# A nanobody on the helical face of a colicin immunity domain

The surface covered by this nanobody consists of two helical stretches and the short loop between them, on a colicin immunity domain-containing protein from Hymenobacter. Small and aliphatic side chains lie among polar ones here, with an arginine on the second helix. All structures and effects described below are computed, the effects by rating predicted interfaces, and none is measured.

Target sequence: MNEANYRPIIEAYLGQQLSVDAYITAFMRQWKNDRDAQQPTSQQTTSDTLFARMMDRLFTSCDCYDENPEGPVGISESTLRDEVALFHPILWD

Starting nanobody: QVQLQESGGGLVQAGGSLRLSCAASGGIFSVFDMGWFRQAPGKEREFVAASSYNGGSTYYADSVRGRFTISRDNAKNTVYLEMNSLKPEDTAVYYCAASVDGIDPDTEPEDINFWGQGTQVTVSS

Here is the predicted structure of the unmutated complex.
């Protein structure tokens, strides 16, 4: 995973230049590209980096996003945005 | 802040050439598809050309294929539109566009995430 491919997406979202739907589209595209670039016998160490684990968590949150969360599995945009805002300084401060 | 800044427009005689430039800021150049749309007076904004974020695909409107070339300069975070064999029908405001969902001939203007301010191209006969 290359941090340079995620940081602009995250910062544009936090800076309100992307809607939540555009953020999810861009983030999930990048995450899937990285998944598909892994070798079939891929090293678990790449998936075990702190950056990789945090991106896997954000992908799950994108996947669980629900504009109108009424069930136990959906998350609101405010929850998703708070998670992204929490991760940014851990990664790049 | 993500911004798109066009340059290179102007007045040119039919058969002439122009090169448009669009500089992208905010780090989006390597992760967003980039392209060009144009809008002639009294018409809808229409697709012209696009280059995928990874440089793997280019697309052209049928009306410009063979005459216009889109290219990228990753070192300058800039996309170019080289316009050759210009016709009066090419007269329009040209807009730089960036999108997370790709840009191709079927992309509607409403699907674009970022627009430049536009640059006027006028082709006289």
């Amino acid at each position: 995973m290359n941090e340079a491919n995620y940081r602009p997406i995250i910062e544009a979202y936090l800076g309100q230049q992307l809607s939540v739907d555009a953020y999810i589209t861009a983030f999930m595209r990048q995450w899937k590209n990285d998944r598909d670039a892994q070798q079939p016998t891929s090293q678990q160490t790449t998936s075990d980096t702190l950056f990789a684990r945090m991106m896997d968590r954000l992908f799950t949150s994108c996947d669980c996003y629900d504009e109108n969360p009424e069930g136990p599995v959906g998350i609101s945009e405010s929850t998703l945005r708070d998670e992204v805002a929490l991760f940014h300084p851990i990664l790049w401060d | 802040q993500v911004q798109l800044q066009e340059s290179g427009g102007g007045l040119v005689q039919a058969g002439g050439s122009l090169r448009l430039s669009c500089a992208a800021s905010g780090g989006i150049f390597s992760v967003f598809d980039m392209g060009w749309f144009r809008q002639a007076p009294g018409k809808e904004r229409e697709f012209v050309a696009a280059s995928s974020y990874n440089g793997g695909s280019t697309y052209y409107a049928d009306s410009v294929r063979g005459r216009f070339t889109i290219s990228r300069d990753n070192a300058k975070n800039t996309v170019y539109l080289e316009m050759n064999s210009l016709k009066p029908e090419d007269t329009a405001v040209y807009y730089c566009a960036a999108s997370v969902d790709g840009i191709d001939p079927d992309t509607e203007p409403e699907d674009i995430n970022f627009w430049g301010q536009g640059t006027q191209v006028t082709v006289s006969s």

Numbering is sequential along each chain and follows no antibody convention.

In the starting model, the binder's Gln1 and Val2 meet the target's loop at Gln17, while its Phe32 and Phe114 rest on Leu18. Val31 of CDR1 lies against Asn5 and Ile9 of the first helix. On the second helix, Val100 of CDR3 covers Ala22, Thr25 and Ala26, and Tyr53 of CDR2 reaches Arg29 and Asn33. Each candidate is made from the running best and compared with it.

## CDR1 and CDR3 along the helices

Predicted affinity goes up for the candidate with leucine in place of Phe29, in CDR1. Neither side chain keeps steady contact with the target. Elsewhere, the binder's Ser30 gains a hydrogen bond to the target's Asn5, and its Asp101 settles against Thr25. The effect appears indirect, perhaps because the smaller residue lets CDR1 sit differently. This candidate becomes the running best.

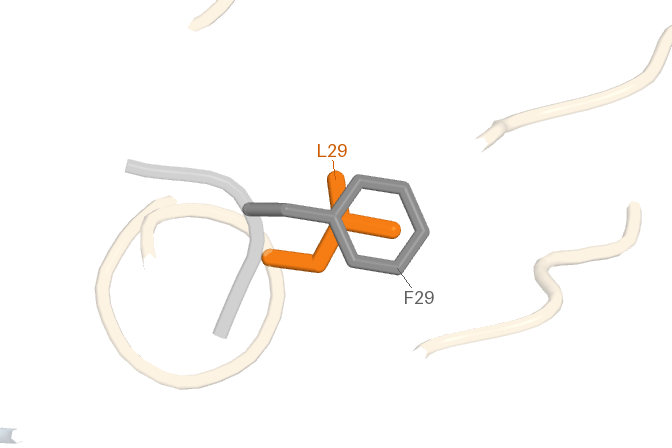
Leucine in place of Phe29, with the old side chain gray and the new one orange; target residues, blue in the close-ups, are too distant to appear here. These views use one predicted model apiece and draw its polar contacts as dashes; the text follows the consensus of the predictions, so the two can differ.

Asparagine in place of Asp101, in CDR3, is expected to lower affinity for the target. The aspartate lies against the target's Thr25, but with the amide there is no reliable model of the complex. The mutation removes a charge while preserving size, and the contacts do not show why that matters. Asp101 stays.

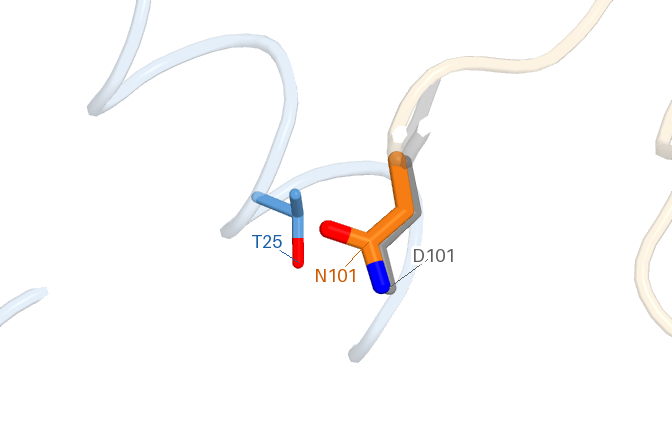
Asparagine in place of Asp101, beside the target's Thr25.

Judged against the running best, phenylalanine in place of Val100 confers greatly diminished binding in the prediction. The valine fits against the target's Ala22, Thr25 and Ala26 and makes a backbone hydrogen bond to Arg29. The variant cannot be placed with confidence. Alanines let a partner come close to a helix, and a ring probably needs more room than this close fit allows.

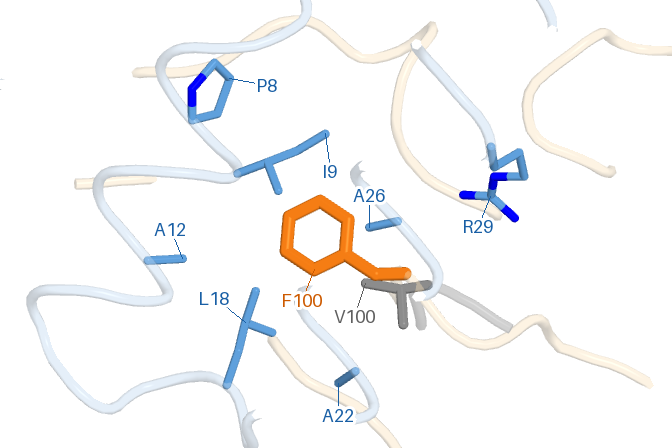
Phenylalanine in place of Val100, with target residues including Leu18, Ala22, Ala26 and Arg29.

Modelled binding by the candidate with aspartate in place of Ser99 trails that of the running best. Both side chains only graze the target's Arg29, so the added charge finds no salt bridge. The nanobody shifts, gaining a hydrogen bond from its Tyr53 to the target's Gln30 but losing contacts with Gln17 and Asn5. Ser99 is retained.

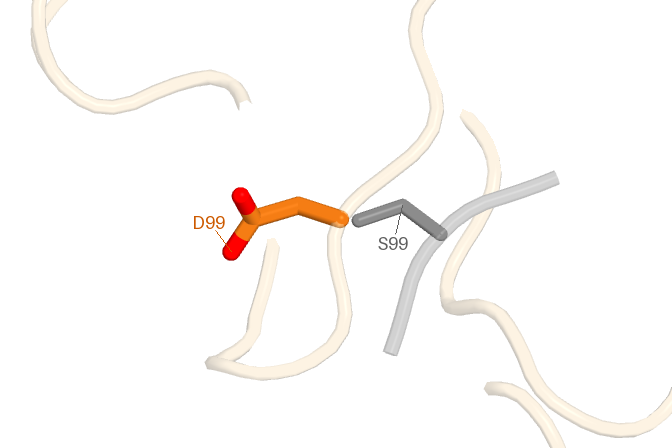
Aspartate in place of Ser99, with no target residue near enough to draw.

## CDR2 and the second helix

Tryptophan in place of Tyr53 gives a candidate that is predicted to bind more tightly than the running best. The tyrosine lies on the target's Arg29 and hydrogen-bonds to Asn33. The tryptophan gives up that bond but spreads across Arg29, Gln30 and Asn33. Long polar side chains offer methylene groups and flat ends for a ring to rest on, which may explain the advantage of the broader indole. Trp53 is carried forward.

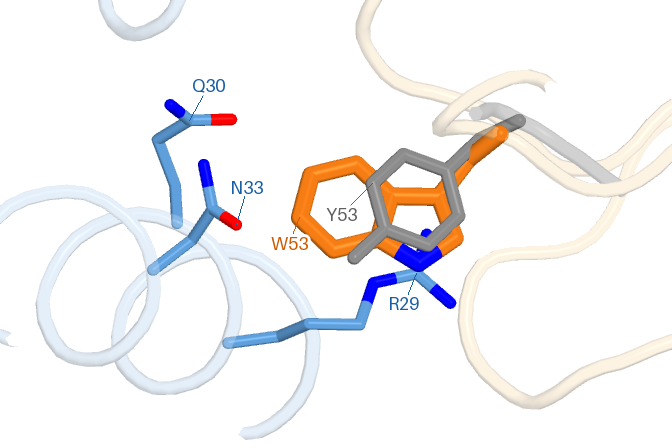
Tryptophan in place of Tyr53, against the target's Arg29, Gln30 and Asn33.

## The loop between the helices

With serine in place of Gly26 and isoleucine in place of Asn113, expected affinity is sharply reduced. Gly26, in CDR1, has no lasting contact with the target, whereas Asn113, in CDR3, touches the target's Leu18. The double mutant yields no trustworthy arrangement of the two chains. This candidate alone cannot assign the loss to either mutation, and it is set aside.

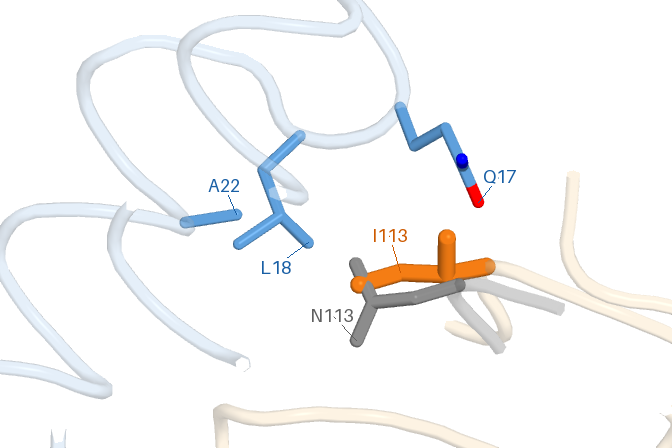
Isoleucine in place of Asn113, near the target's Gln17, Leu18 and Ala22.

For the candidate with tyrosine in place of both Asn113 and Phe114, predicted affinity falls steeply. The original pair rests on the target's Leu18, with Phe114 also covering Gln17. In the variant, Tyr113 lies on Ala22 instead, and Tyr114 hydrogen-bonds to the backbone of Gln17. The binder's Val31 and Phe32 pick up Pro8 and Leu18 respectively, but its Gln1 and Val2 lose contacts with Gln17, and its Ser30 loses Asn5. The new contacts seem a poor exchange for the old, though neither tyrosine can be singled out. Neither is kept.

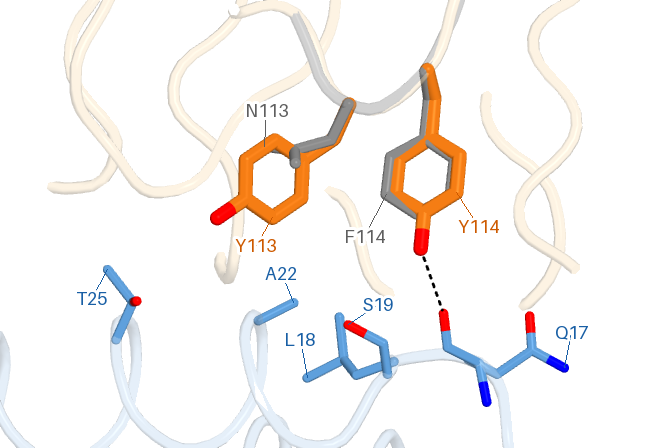
Tyrosine in place of Asn113 and Phe114, with the old binder laid onto the new pose near the target's Gln17, Leu18 and Ala22.

## The helical face around Thr25 and Arg29

Threonine in place of Ser30, together with tyrosine in place of Asp101, is expected to raise affinity. Thr30 keeps the serine's hydrogen bond to the target's Asn5. Where the aspartate touched only Thr25, Tyr101 lies across Ala22 and Thr25 and hydrogen-bonds to the backbone of Ala22. A ring with a polar tip suits small side chains beside an accessible backbone. The visible change is at position 101, but the credit belongs to the pair, and both enter the running best.

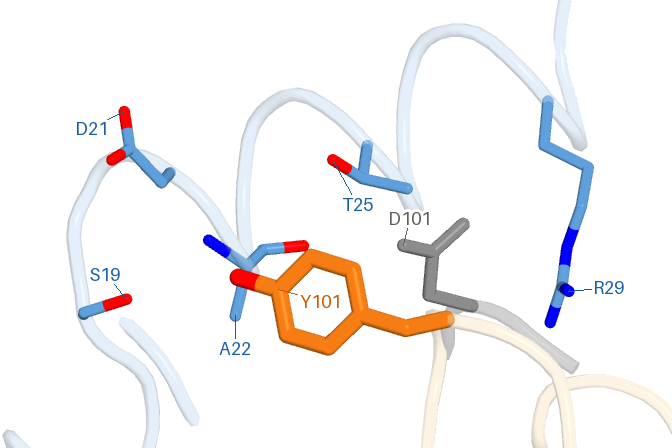
Tyrosine in place of Asp101, with target residues including Asp21, Ala22 and Thr25.

Relative to the running best, aspartate in place of Trp53 confers much weaker computed binding. The broad contact with the target's Arg29, Gln30 and Asn33 shrinks to a glancing touch on Arg29. An acid might seem a natural partner for arginine, but no salt bridge forms here. The order of tryptophan, tyrosine and aspartate suggests that this position rewards surface coverage, and Trp53 stays.

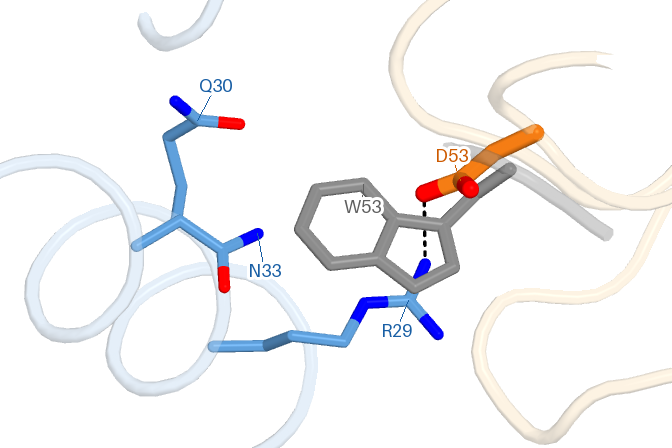
Aspartate in place of Trp53, facing the target's Arg29, Gln30 and Asn33.

With isoleucine in place of Val31 and glutamate in place of Tyr101, predicted binding lags far behind that of the running best. Val31 sits against the target's Asn5 and Ile9, with a backbone hydrogen bond to Arg29, while Tyr101 covers Ala22 and Thr25. No dependable complex emerges for the variant. Crowding at position 31 and loss of the ring at 101 are both plausible causes, and the pair is dropped.

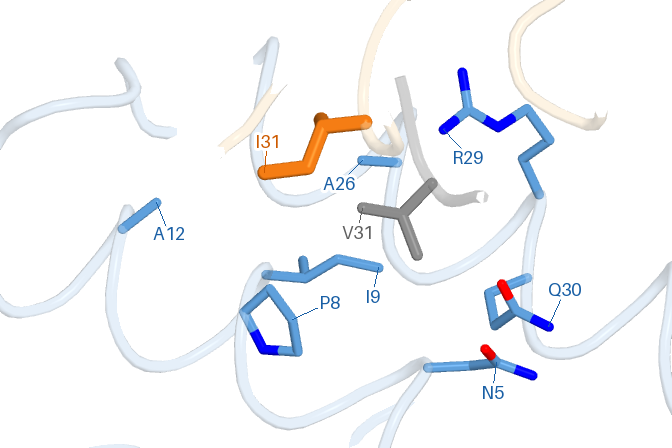
Isoleucine in place of Val31, among target residues including Asn5, Ile9 and Arg29.

Isoleucine in place of Val100 gives a candidate that is probably far looser than the running best, according to the model. The valine's fit against the target's Ala22, Thr25 and Ala26 gives way to an uncertain placement of the binder. Isoleucine is just as branched and nonpolar, and only one carbon larger. Taken with the phenylalanine result, this suggests a space that valine already fills, so Val100 remains.

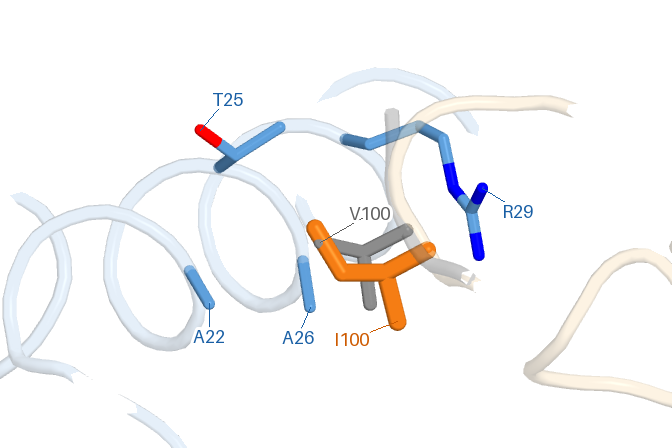
Isoleucine in place of Val100, against the target's Ala22, Thr25, Ala26 and Arg29.

## CDR3 between Leu18 and Arg29

With isoleucine in place of Asn113 as the only mutation, expected affinity is improved. Both residues touch the target's Leu18, but an aliphatic side chain is a more natural partner for leucine than an amide is. The result casts suspicion on Ser26 in the earlier pairing, although the binder has since changed at positions 30 and 101. Ile113 joins the running best.

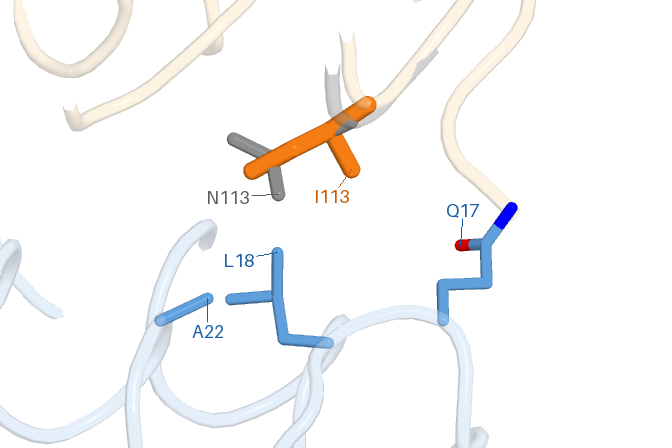
Isoleucine in place of Asn113, beside the target's Gln17, Leu18 and Ala22.

Predicted affinity for the variant with alanine in place of Gly102 drops a long way. The glycine just brushes the target's Arg29, and the alanine makes no steady contact. The losses lie elsewhere: the binder's Asp33 gives up a salt bridge with Arg29, its Trp53 leaves Gln30, and its Phe32 leaves Leu18. CDR3 may need a tight turn or close approach that only glycine permits. Gly102 is kept.

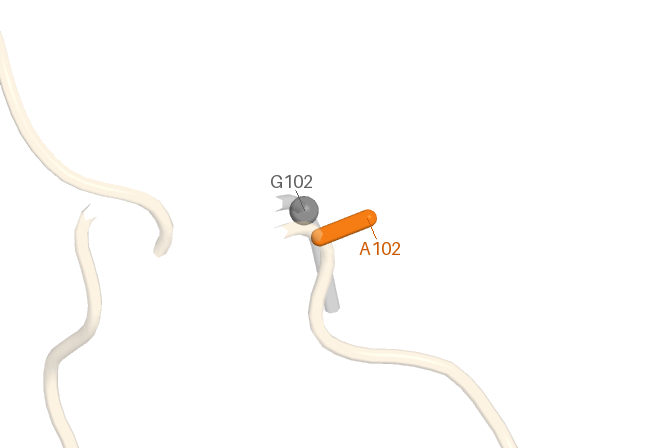
Alanine in place of Gly102, with no target residue within drawing range.

Leucine in place of Phe114 is expected to lower affinity substantially. The ring covers the target's Gln17 and Leu18, whereas the leucine holds on to neither. The binder's Ile113 also slips off Leu18, and its Thr30 and Val31 lose Asn5. New contacts from its Ile28 to Pro8 and its Tyr101 to Asp21 evidently do not compensate. Nonpolar character alone seems insufficient here, and the mutation is rejected.

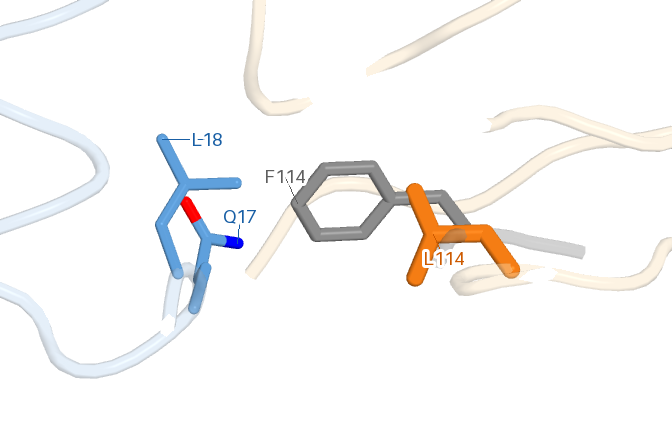
Leucine in place of Phe114, opposite the target's Gln17 and Leu18.

Set against the running best, valine in place of Phe114 confers greatly diminished binding in the model. This shorter side chain also loses the target's Gln17 and Leu18. The binder's Val2 gives up its backbone hydrogen bond to Gln17, and Thr30 and Val31 again part from the target's Asn5. The phenyl ring, which is retained, appears to steady the nanobody well beyond its own contacts.

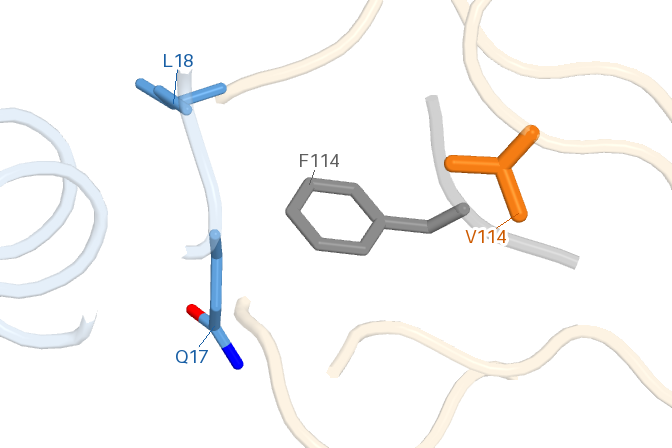
Valine in place of Phe114, opposite the target's Gln17 and Leu18.

## The margins of the interface

For the candidate with serine in place of Gly26 and glutamate in place of Gly102, computed binding falls far short of the running best. Ser26 makes a faint new contact with the target's Pro8, and Glu102 loses the glycine's light touch on Arg29. The salt bridge from the binder's Asp33 to Arg29 disappears, as does the contact of Trp53 with Gln30. The pattern recalls Ala102, but this pair does not separate the two mutations. Both glycines stay.

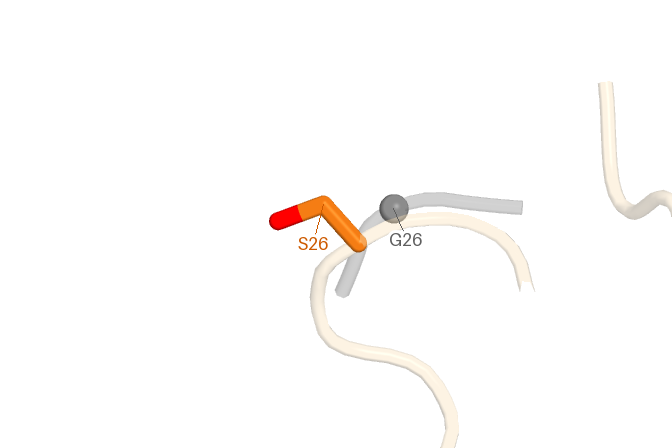
Serine in place of Gly26, with no target residue close enough to be shown.

Glutamate in place of Gly102, on its own, is also predicted to bind far more loosely than the running best. The glutamate finds no steady partner, and the binder's Asp33, Trp53 and Phe32 lose the same contacts as with alanine. This mutation could therefore account for the preceding loss without Ser26. Since a methyl group and an acid act alike, the likely difficulty is having a side chain here at all.

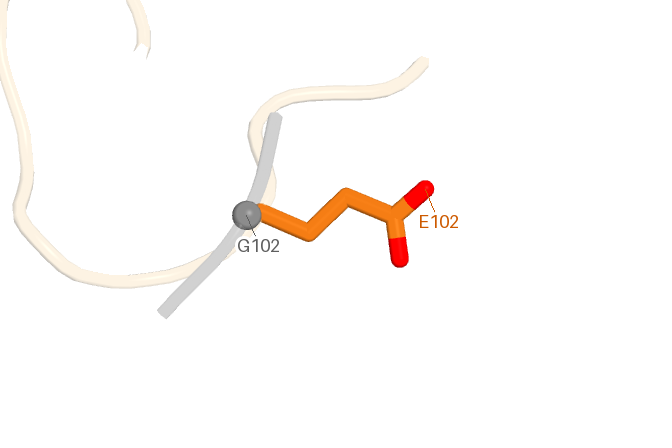
Glutamate in place of Gly102, with no target residue near enough to appear.

With arginine in place of Tyr101, modelled affinity is reduced. The tyrosine's coverage of the target's Ala22 and Thr25 and its hydrogen bond are replaced by a marginal contact with Asp21. The binder's Thr30 and Val31 leave Asn5 for the second helix, and its Val2 no longer rests on Gln17. An opposite charge nearby seems no substitute for a well-seated ring, and Tyr101 stays.

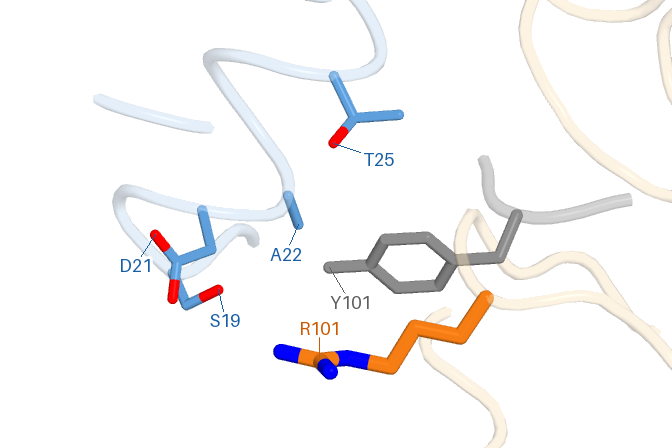
Arginine in place of Tyr101, near the target's Ser19, Asp21, Ala22 and Thr25.

## The whole interface

The best design overall carries Leu29, Thr30, Trp53, Tyr101 and Ile113. Its interface is modelled with confidence, and its predicted binding is far better than that of the starting nanobody.

Final sequence: QVQLQESGGGLVQAGGSLRLSCAASGGILTVFDMGWFRQAPGKEREFVAASSWNGGSTYYADSVRGRFTISRDNAKNTVYLEMNSLKPEDTAVYYCAASVYGIDPDTEPEDIIFWGQGTQVTVSS

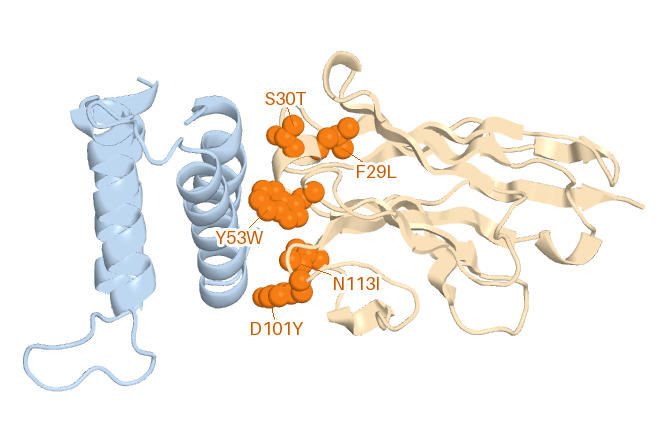
The final complex, with the target pale blue, the binder pale orange and the side chains that differ from the start as orange spheres.

Along the target's second helix, the predictions favor a closely fitted valine at binder position 100, a tyrosine at 101 over Ala22 and Thr25, and a broad tryptophan at 53 across Arg29, Gln30 and Asn33. The target's Arg29 also takes a salt bridge from the binder's Asp33 and hydrogen bonds from the backbone at 31 and 100.

At the target's loop, they favor isoleucine at 113 and phenylalanine at 114 against Leu18, supported by the binder's Phe32, with its Gln1 and Val2 holding Gln17. On the first helix, the preferred arrangement has a small hydroxyl-bearing residue at 30 bonded to Asn5 and valine at 31 against Ile9, with leucine at 29 helping indirectly.

The predictions argue against enlarging Val100, giving Gly102 a side chain, or exchanging Phe114 for a smaller aliphatic residue. They also discourage acids at 53 and 99 and arginine at 101, none of which forms a salt bridge despite an opposite charge nearby on the target.